# Minibinder substitutions against a Myxococcota ester cyclase

A loop proline marks one side of the binding site on this ester cyclase from Myxococcota, offering a nonpolar ring among polar neighbors. The binder is an 82-residue helical minibinder. All structures and binding outcomes here are in silico predictions, not measurements.

Target sequence (possibly one domain of the protein): MASMTKTDVIRRYYDELFNAGRTELVHELLAEDYVNHSTGSPDQPRDREGVAQVVRALRVAFPDLRYTIDDLVASDDAVVARTTMTGTHRGDFFGIAATGRAIRVSQITIERFRGERIVAHWRLTDELALMRQLGVIA

Starting binder: MSAAYRLLESLDKALKEEYPEDEDFIDEAKEVINKRLEKMDDEKDKKQAVRVYYILLRQFLEIENGYGEPALTREETLALFA

The predicted pose of the binder on its target:
Amino acid sequence: MASMTKTDVIRRYYDELFNAGRTELVHELLAEDYVNHSTGSPDQPRDREGVAQVVRALRVAFPDLRYTIDDLVASDDAVVARTTMTGTHRGDFFGIAATGRAIRVSQITIERFRGERIVAHWRLTDELALMRQLGVIA
Amino acid sequence: MSAAYRLLESLDKALKEEYPEDEDFIDEAKEVINKRLEKMDDEKDKKQAVRVYYILLRQFLEIENGYGEPALTREETLALFA
């Protein structure tokens, strides 16, 4: 029986978990000892339940949230993804009140694997562009 | 002490734990945001300003310390918080 490739897992991570909001998938796609090394605040949980919380929060902030995969580069135990995040700011976004503004920002992630599950995550999001697009800085 | 200032103190501690060699710059940035907060009335607006400050300052330090030259200088970064 063919198993899922690491890139198949990353496509489901964006298309199903984030874009479709299927937060139950954190238990299928992420390892039990998963660590997010790039949490957005020090009080955000780093484990896979923290990912479910972030997905729910992002979809409140941007009900039309969409990550588009622009590029994937895979090795034996890692996938690098270059993505574009789009949405319209309709709800609370980590204490930033809804602005009604559309966003389009670039992101790069590194996902490390143990077998077919993601065990570690690093991310750079263009936060300066994001804050400017939301109109909360000049 | 208001909730925004308590949040700022907590995030300042987190920044210095993560980037201990940048304490002088973090202190300089904290002074700028404190002056901004003194001019504000609404507590929710203050907390928002503090959260935006943390997001941008932390990422600036992450890039400067790990990846190379940030898009903004230190001075330009401080200006975002004024």

At the start, binder helix 1 meets that proline, target Pro42. Binder helix 3 also touches it and runs across the target's Gly95–Ala97 loop and Leu124–Ile137 stretch. Each mutant is built on the current lead, the best design so far, and its substitutions are kept only if it outranks that lead.

## L11Y

Binder Leu11, in helix 1, packs against target Pro42. L11Y gives a better predicted binder and becomes the current lead. Tyr11 touches the same proline, and its flat ring probably suits it better, since aromatic faces stack well on proline rings.

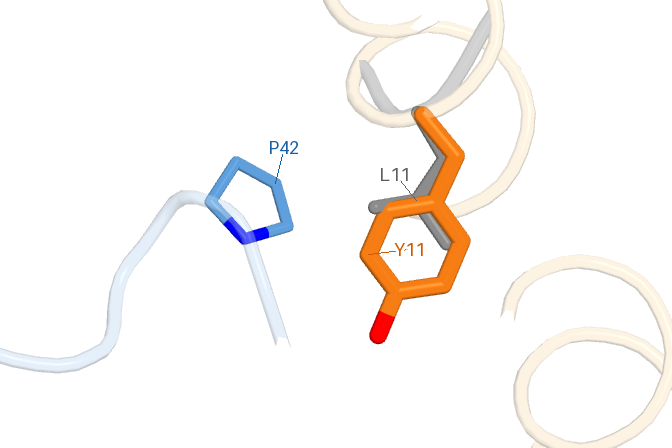
L11Y beside target Pro42, with the old side chain in gray, the new one in orange and target residues in blue. The close-ups each come from a single predicted structure, whose polar contacts are dashed; the discussion ignores those that don't recur across predictions.

## E62Q

Binder Glu62, in helix 3, only grazes target Arg123 and Leu124. The predicted effect of E62Q is unfavorable for binding. Gln62 rests against Leu124, so the contacts do not explain the drop, though losing a negative charge near Arg123 may matter.

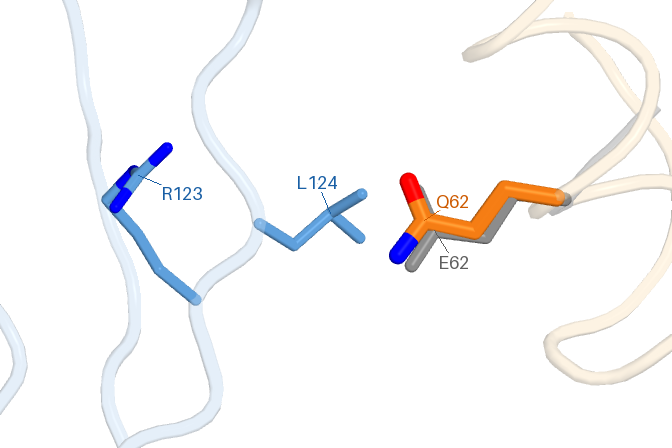
E62Q with target Arg123 and Leu124.

## S10Y and A71K

Neither binder Ser10, in helix 1, nor Ala71, in a loop, has a stable target contact. Predicted affinity for the double mutant goes up, and both substitutions join the current lead. Tyr10 now lies against target Pro42, while Lys71 stays clear. The added ring is the likelier cause, but neither change is tested alone.

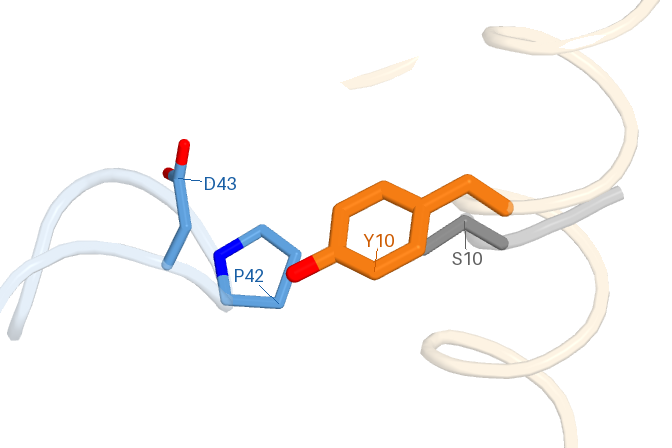
S10Y with target Pro42 and Asp43.

## Y11H, L56F, Q59V and E62A

Binder Tyr11 sits on target Pro42, and Leu56 nestles among Glu127, Leu128, Met131 and Ile137. Binder Gln59 touches Leu124 and Glu127 and hydrogen-bonds to the backbone of Thr125 and Glu127, while Glu62 brushes Arg123 and Leu124.

The model makes this a far worse binder, with no reliable placement on the target. Valine cannot make the side-chain hydrogen bonds of Gln59, and phenylalanine may crowd position 56, but the four effects cannot be separated.

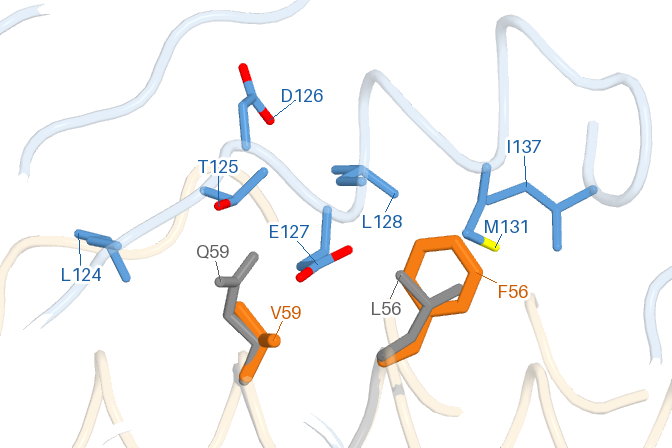
Q59V and L56F overlaid on the earlier design's pose, with target Leu124 through Leu128, Met131 and Ile137.

## Y10F, R51P, Y54I and L56V

Binder Tyr10 contacts target Pro42. In helix 3, Arg51 lies along target Phe94 and Gly95, Tyr54 covers Ser41 and Pro42, and Leu56 meets Glu127, Leu128, Met131 and Ile137.

The computed effect on binding is strongly unfavorable, and the binding mode becomes uncertain. Proline may disrupt helix 3, and the smaller side chains at 54 and 56 could leave gaps.

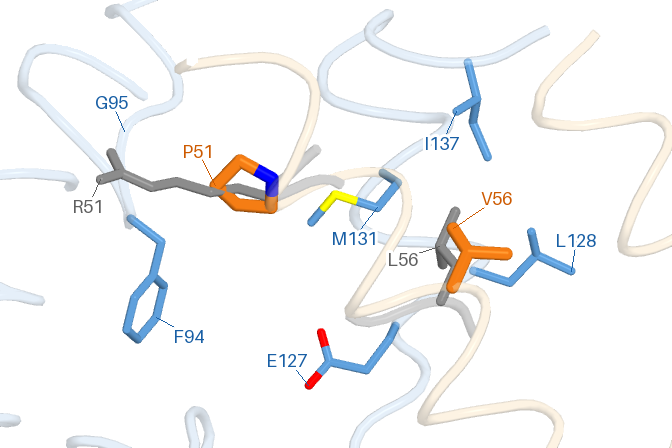
L56V and R51P overlaid on the earlier design's pose, with target Phe94, Gly95, Glu127, Leu128, Met131 and Ile137.

## Y11Q and Y54H

Binder Tyr11 and Tyr54 both rest on target Pro42, and Tyr54 also touches Ser41. Predicted affinity for this mutant goes down. Gln11 holds no lasting contact, and His54 only skims Gly40, Ser41 and Pro42. Smaller, more polar side chains seem to cover the proline less well.

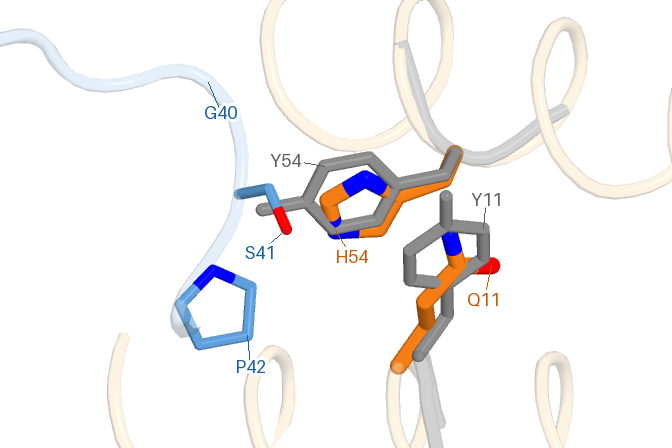
Y54H and Y11Q with target Gly40, Ser41 and Pro42.

## Q48I and V52M

Binder Gln48, in helix 3, leans on target Ile96 and hydrogen-bonds to the Ala97 backbone. One turn along, Val52 fits against target Ile96, Met131 and Val136. The pair yields a much worse predicted binder.

Ile48 keeps the Ile96 contact but cannot form the hydrogen bond, and Met52 trades Ile96 for Ile137. Binder Leu56 also loses Ile137, and Gln59 loses Leu124. The longer methionine may unseat the helix, and the missing bond may add to the cost.

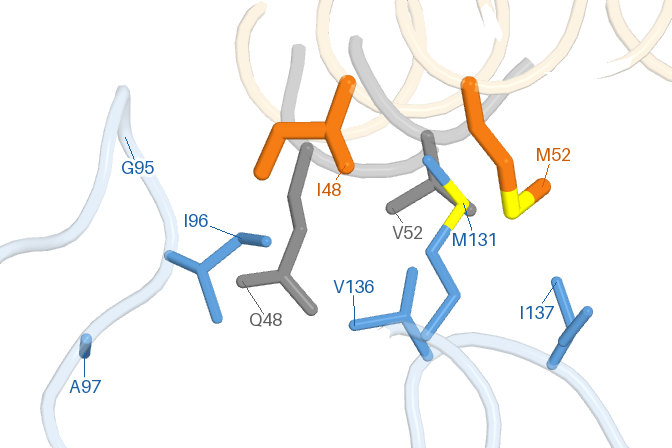
V52M and Q48I with target Gly95 through Ala97, Met131, Val136 and Ile137.

## Y54E

Binder Tyr54 lies over target Ser41 and Pro42. Replacing it with glutamate is predicted to be very unfavorable for binding. Glu54 hardly reaches Gly40 and Pro42, and a new hydrogen bond from binder Tyr10 to target Asp43 does not compensate. This single substitution isolates position 54, where a broad, uncharged ring appears to fit the loop much better than a carboxylate.

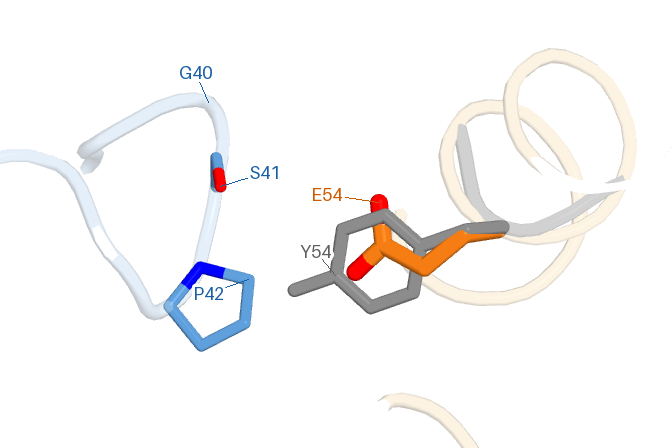
Y54E with target Gly40, Ser41 and Pro42.

## A14V and Y54L

Binder Ala14, in helix 1, touches target Pro42, while Tyr54 spans Ser41 and Pro42. Predicted affinity for the mutant falls sharply, and no dependable complex emerges. Leucine may be a poor stand-in for the ring despite being hydrophobic, or valine may be too bulky at 14.

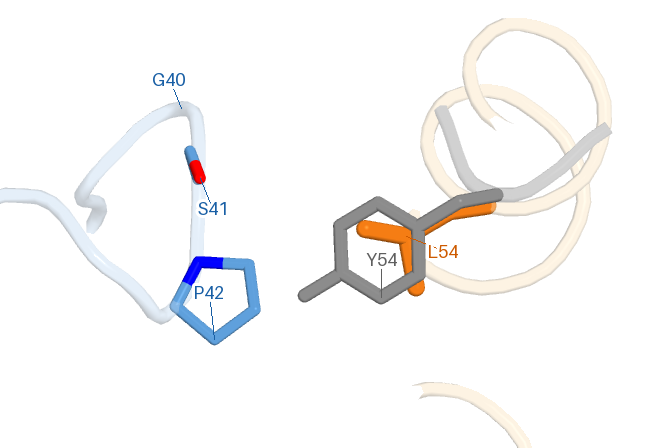
Y54L with target Gly40, Ser41 and Pro42.

## I55V and L80E

Binder Ile55, in helix 3, contacts target Glu127, and Leu80, in helix 4, contacts Leu128. The result is a worse predicted binder.

Val55 touches Glu127 and Met131, and Glu80 exchanges Leu128 for a salt bridge with Arg132. Binder Arg51 gains a hydrogen bond to the Gly40 backbone, while Gln59 loses Leu124. The polar gains may not repay the lost nonpolar packing.

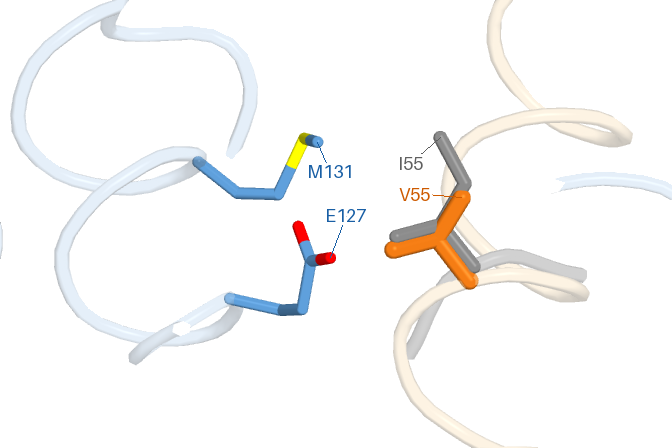
I55V with target Glu127 and Met131.

## R51V, V52Y, E62W and I63W

Along binder helix 3, Arg51 meets target Phe94 and Gly95, and Val52 meets Ile96, Met131 and Val136. Glu62 lightly touches Arg123 and Leu124, and Ile63 sits against Leu124. The modelled effect is highly unfavorable for binding, leaving the binder's position unresolved. Three large aromatic side chains probably overfill this face of the helix.

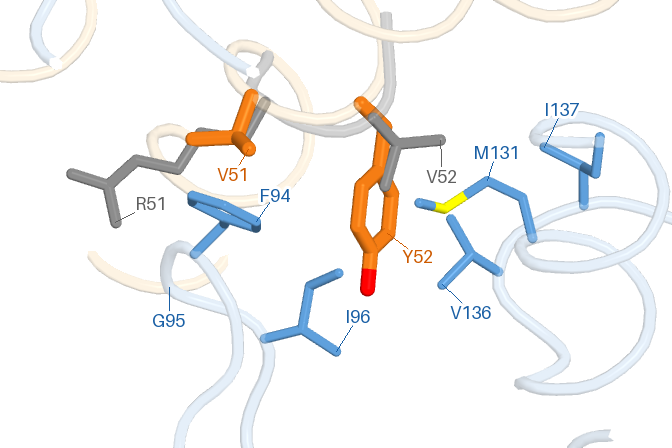
V52Y and R51V with target Phe94 through Ile96, Met131, Val136 and Ile137.

## E62D

Binder Glu62 makes only glancing contact with target Arg123 and Leu124. Predicted affinity for the E62D mutant drops steeply. Asp62 has no persistent contact, and binder Arg51 loses target Phe94. The charge is unchanged, so shorter reach or aspartate's weaker helix preference may be responsible. The contacts alone do not explain so large a loss.

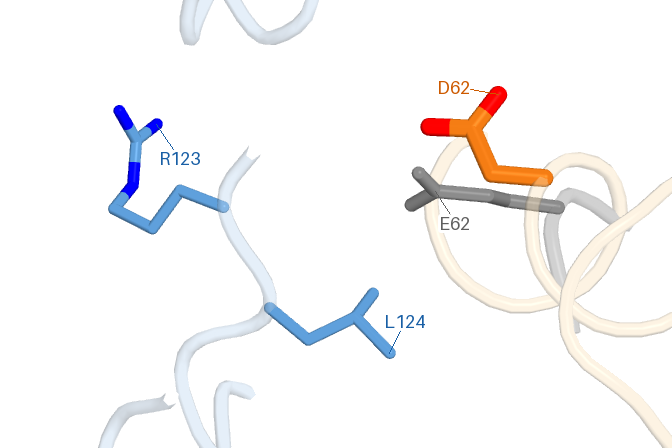
E62D with target Arg123 and Leu124.

## Y10I, I63L, K71Y and L80K

Binder Tyr10, Ile63 and Leu80 rest on target Pro42, Leu124 and Leu128 respectively, while Lys71 has no regular partner. The combination makes a far worse binder in the model.

Ile10 scarcely meets Pro42, Leu63 keeps Leu124, and Tyr71 brushes Asp126 and Leu128. Lys80 touches Ile137 and hydrogen-bonds to the Ala138 backbone, but brings its positive charge close to Arg132. Binder Leu56 loses Glu127, and Gln59 loses Leu124. Repulsion and thinner proline coverage are plausible causes.

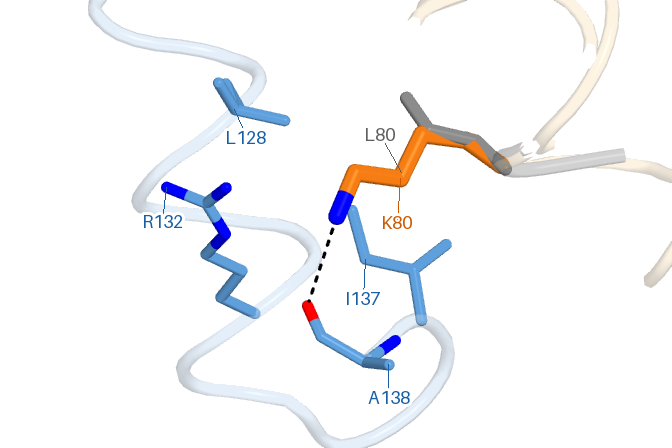
L80K with target Leu128, Arg132, Ile137 and Ala138.

## K13E, E21K, R51N and E62Q

Binder Lys13, in helix 1, and Glu21, in a loop, make no sustained target contact. Arg51 lies on target Phe94 and Gly95, and Glu62 grazes Arg123 and Leu124. The predicted effect is favorable for binding, and all four substitutions enter the current lead.

Glu13 and Lys21 remain off the interface, Asn51 retains only Gly95, and binder Leu56 loses Glu127. Gln62 packs against Leu124 and hydrogen-bonds to the Arg123 backbone. That bond may help, but E62Q alone lowered predicted binding in an earlier lead, so no single substitution can take the credit.

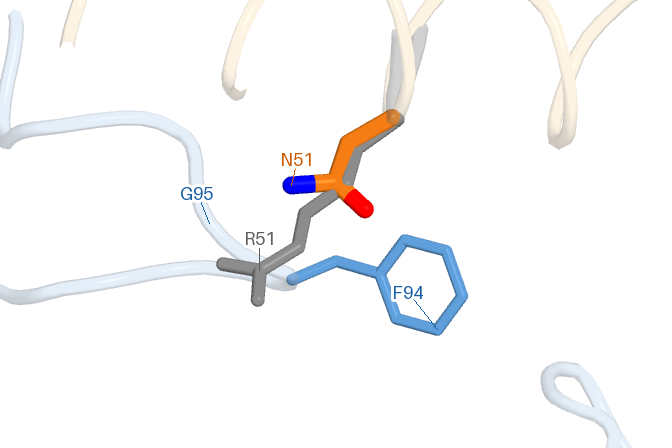
R51N with target Phe94 and Gly95.

## I55K, L56V, L72Y and L80R

Binder Ile55 contacts target Glu127 and Met131, and Leu56 contacts Leu128, Met131 and Ile137. Leu72, in a loop, rests on Leu128, while Leu80 skims Leu128 and Ile137. Predicted affinity for this mutant goes far down.

Lys55 forms a salt bridge with Glu127, hydrogen-bonds to the Gly40 backbone and touches Phe94. Tyr72 keeps Leu128 and hydrogen-bonds to Arg132. Arg80 bonds to the Ala138 backbone but sits near the like-charged Arg132, and Val56 retains only Ile137. Binder Gln59 gains a bond to the Leu128 backbone as Gln62 loses its bond to Arg123. Repulsion and lost packing around Met131 probably outweigh the new polar contacts.

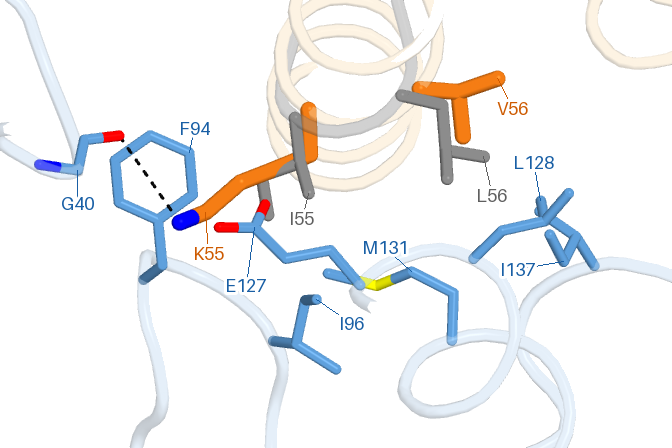
I55K and L56V with target Gly40, Phe94, Ile96, Glu127, Leu128, Met131 and Ile137.

## Y11W, Y54L, Q62K and L80K

Binder Tyr11 touches target Pro42, and Tyr54 covers Ser41 and Pro42. Gln62 bonds to the Arg123 backbone and contacts Leu124, while Leu80 brushes Leu128 and Ile137. This is a much worse predicted binder, without a trustworthy docked arrangement. Losing the ring at 54 may contribute, as may placing lysines near target Arg123 and Arg132.

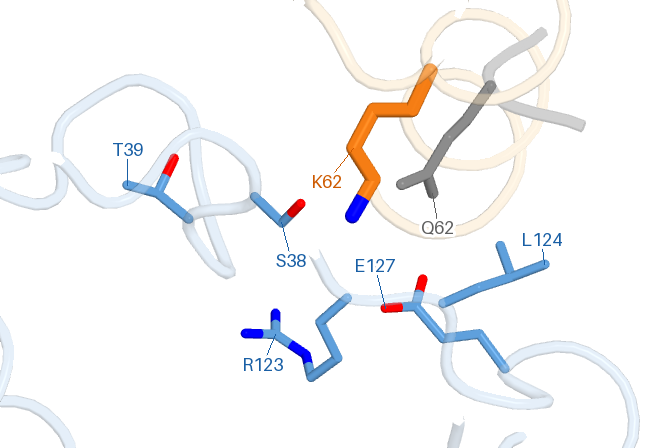
Q62K with target Ser38, Thr39, Arg123, Leu124 and Glu127.

## E18K and Y54E

Binder Glu18, in helix 1, has no consistent target contact, whereas Tyr54 sits on target Ser41 and Pro42. The computed effect on binding is strongly unfavorable, and the model cannot settle the binder's placement. Y54E is the likely cause, given its large cost alone, though E18K may contribute.

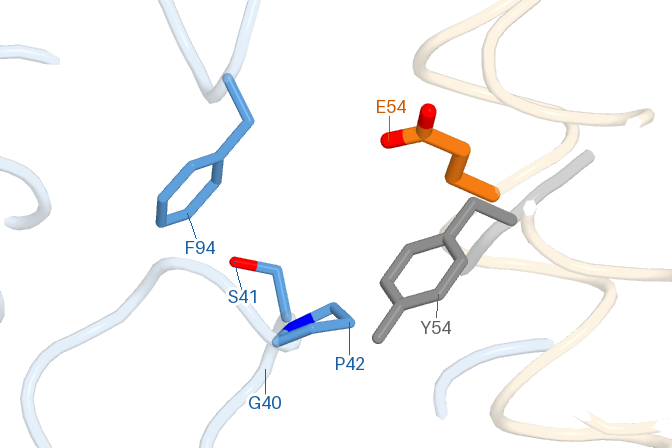
Y54E with target Gly40, Ser41, Pro42 and Phe94.

## The best design

The best design carries S10Y, L11Y, K13E, E21K, R51N, E62Q and A71K. Its predicted binding is far better than the starting binder's, and its interface is modelled with confidence.

Final binder: MSAAYRLLEYYDEALKEEYPKDEDFIDEAKEVINKRLEKMDDEKDKKQAVNVYYILLRQFLQIENGYGEPKLTREETLALFA

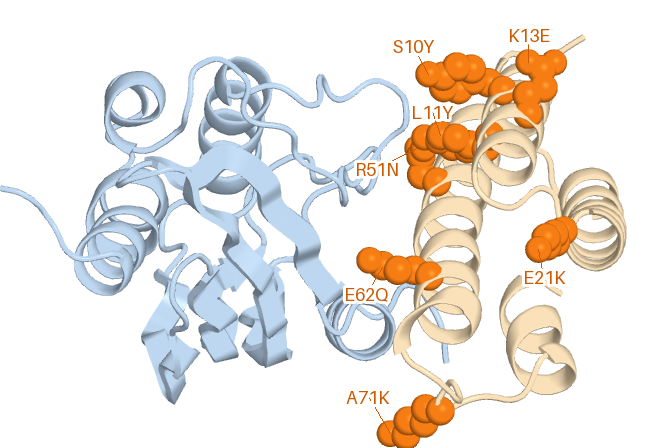
The final complex, with the target in pale blue, the binder in pale orange and side chains that differ from the start as orange spheres.

## What this target wants

The predictions favor aromatic cover for target Pro42, from binder Tyr10, Tyr11 and Tyr54 with a small Ala14 alongside. Tyr10 also hydrogen-bonds to target Asp43. Positions 11 and 54 have the clearest support, from single substitutions.

On the target's nonpolar patch of Ile96, Leu128, Met131, Val136 and Ile137, they favor moderate aliphatic side chains: binder Val52, Ile55, Leu56 and Leu72. Binder Ile63 and Tyr67 cover target Leu124. Binder Gln48 and Gln59 supply hydrogen bonds to the target backbone at Ala97, Thr125 and Glu127. Gln62 adds one at Arg123, but is favored only in combination, as is Asn51 against Gly95.

The predictions disfavor glutamate at binder position 54 and aspartate at 62. On the weaker evidence of combined mutants, also avoid other replacements of Tyr54, proline or added bulk in the contact face of helix 3, positive charge near target Arg132, and trading nonpolar packing for salt bridges.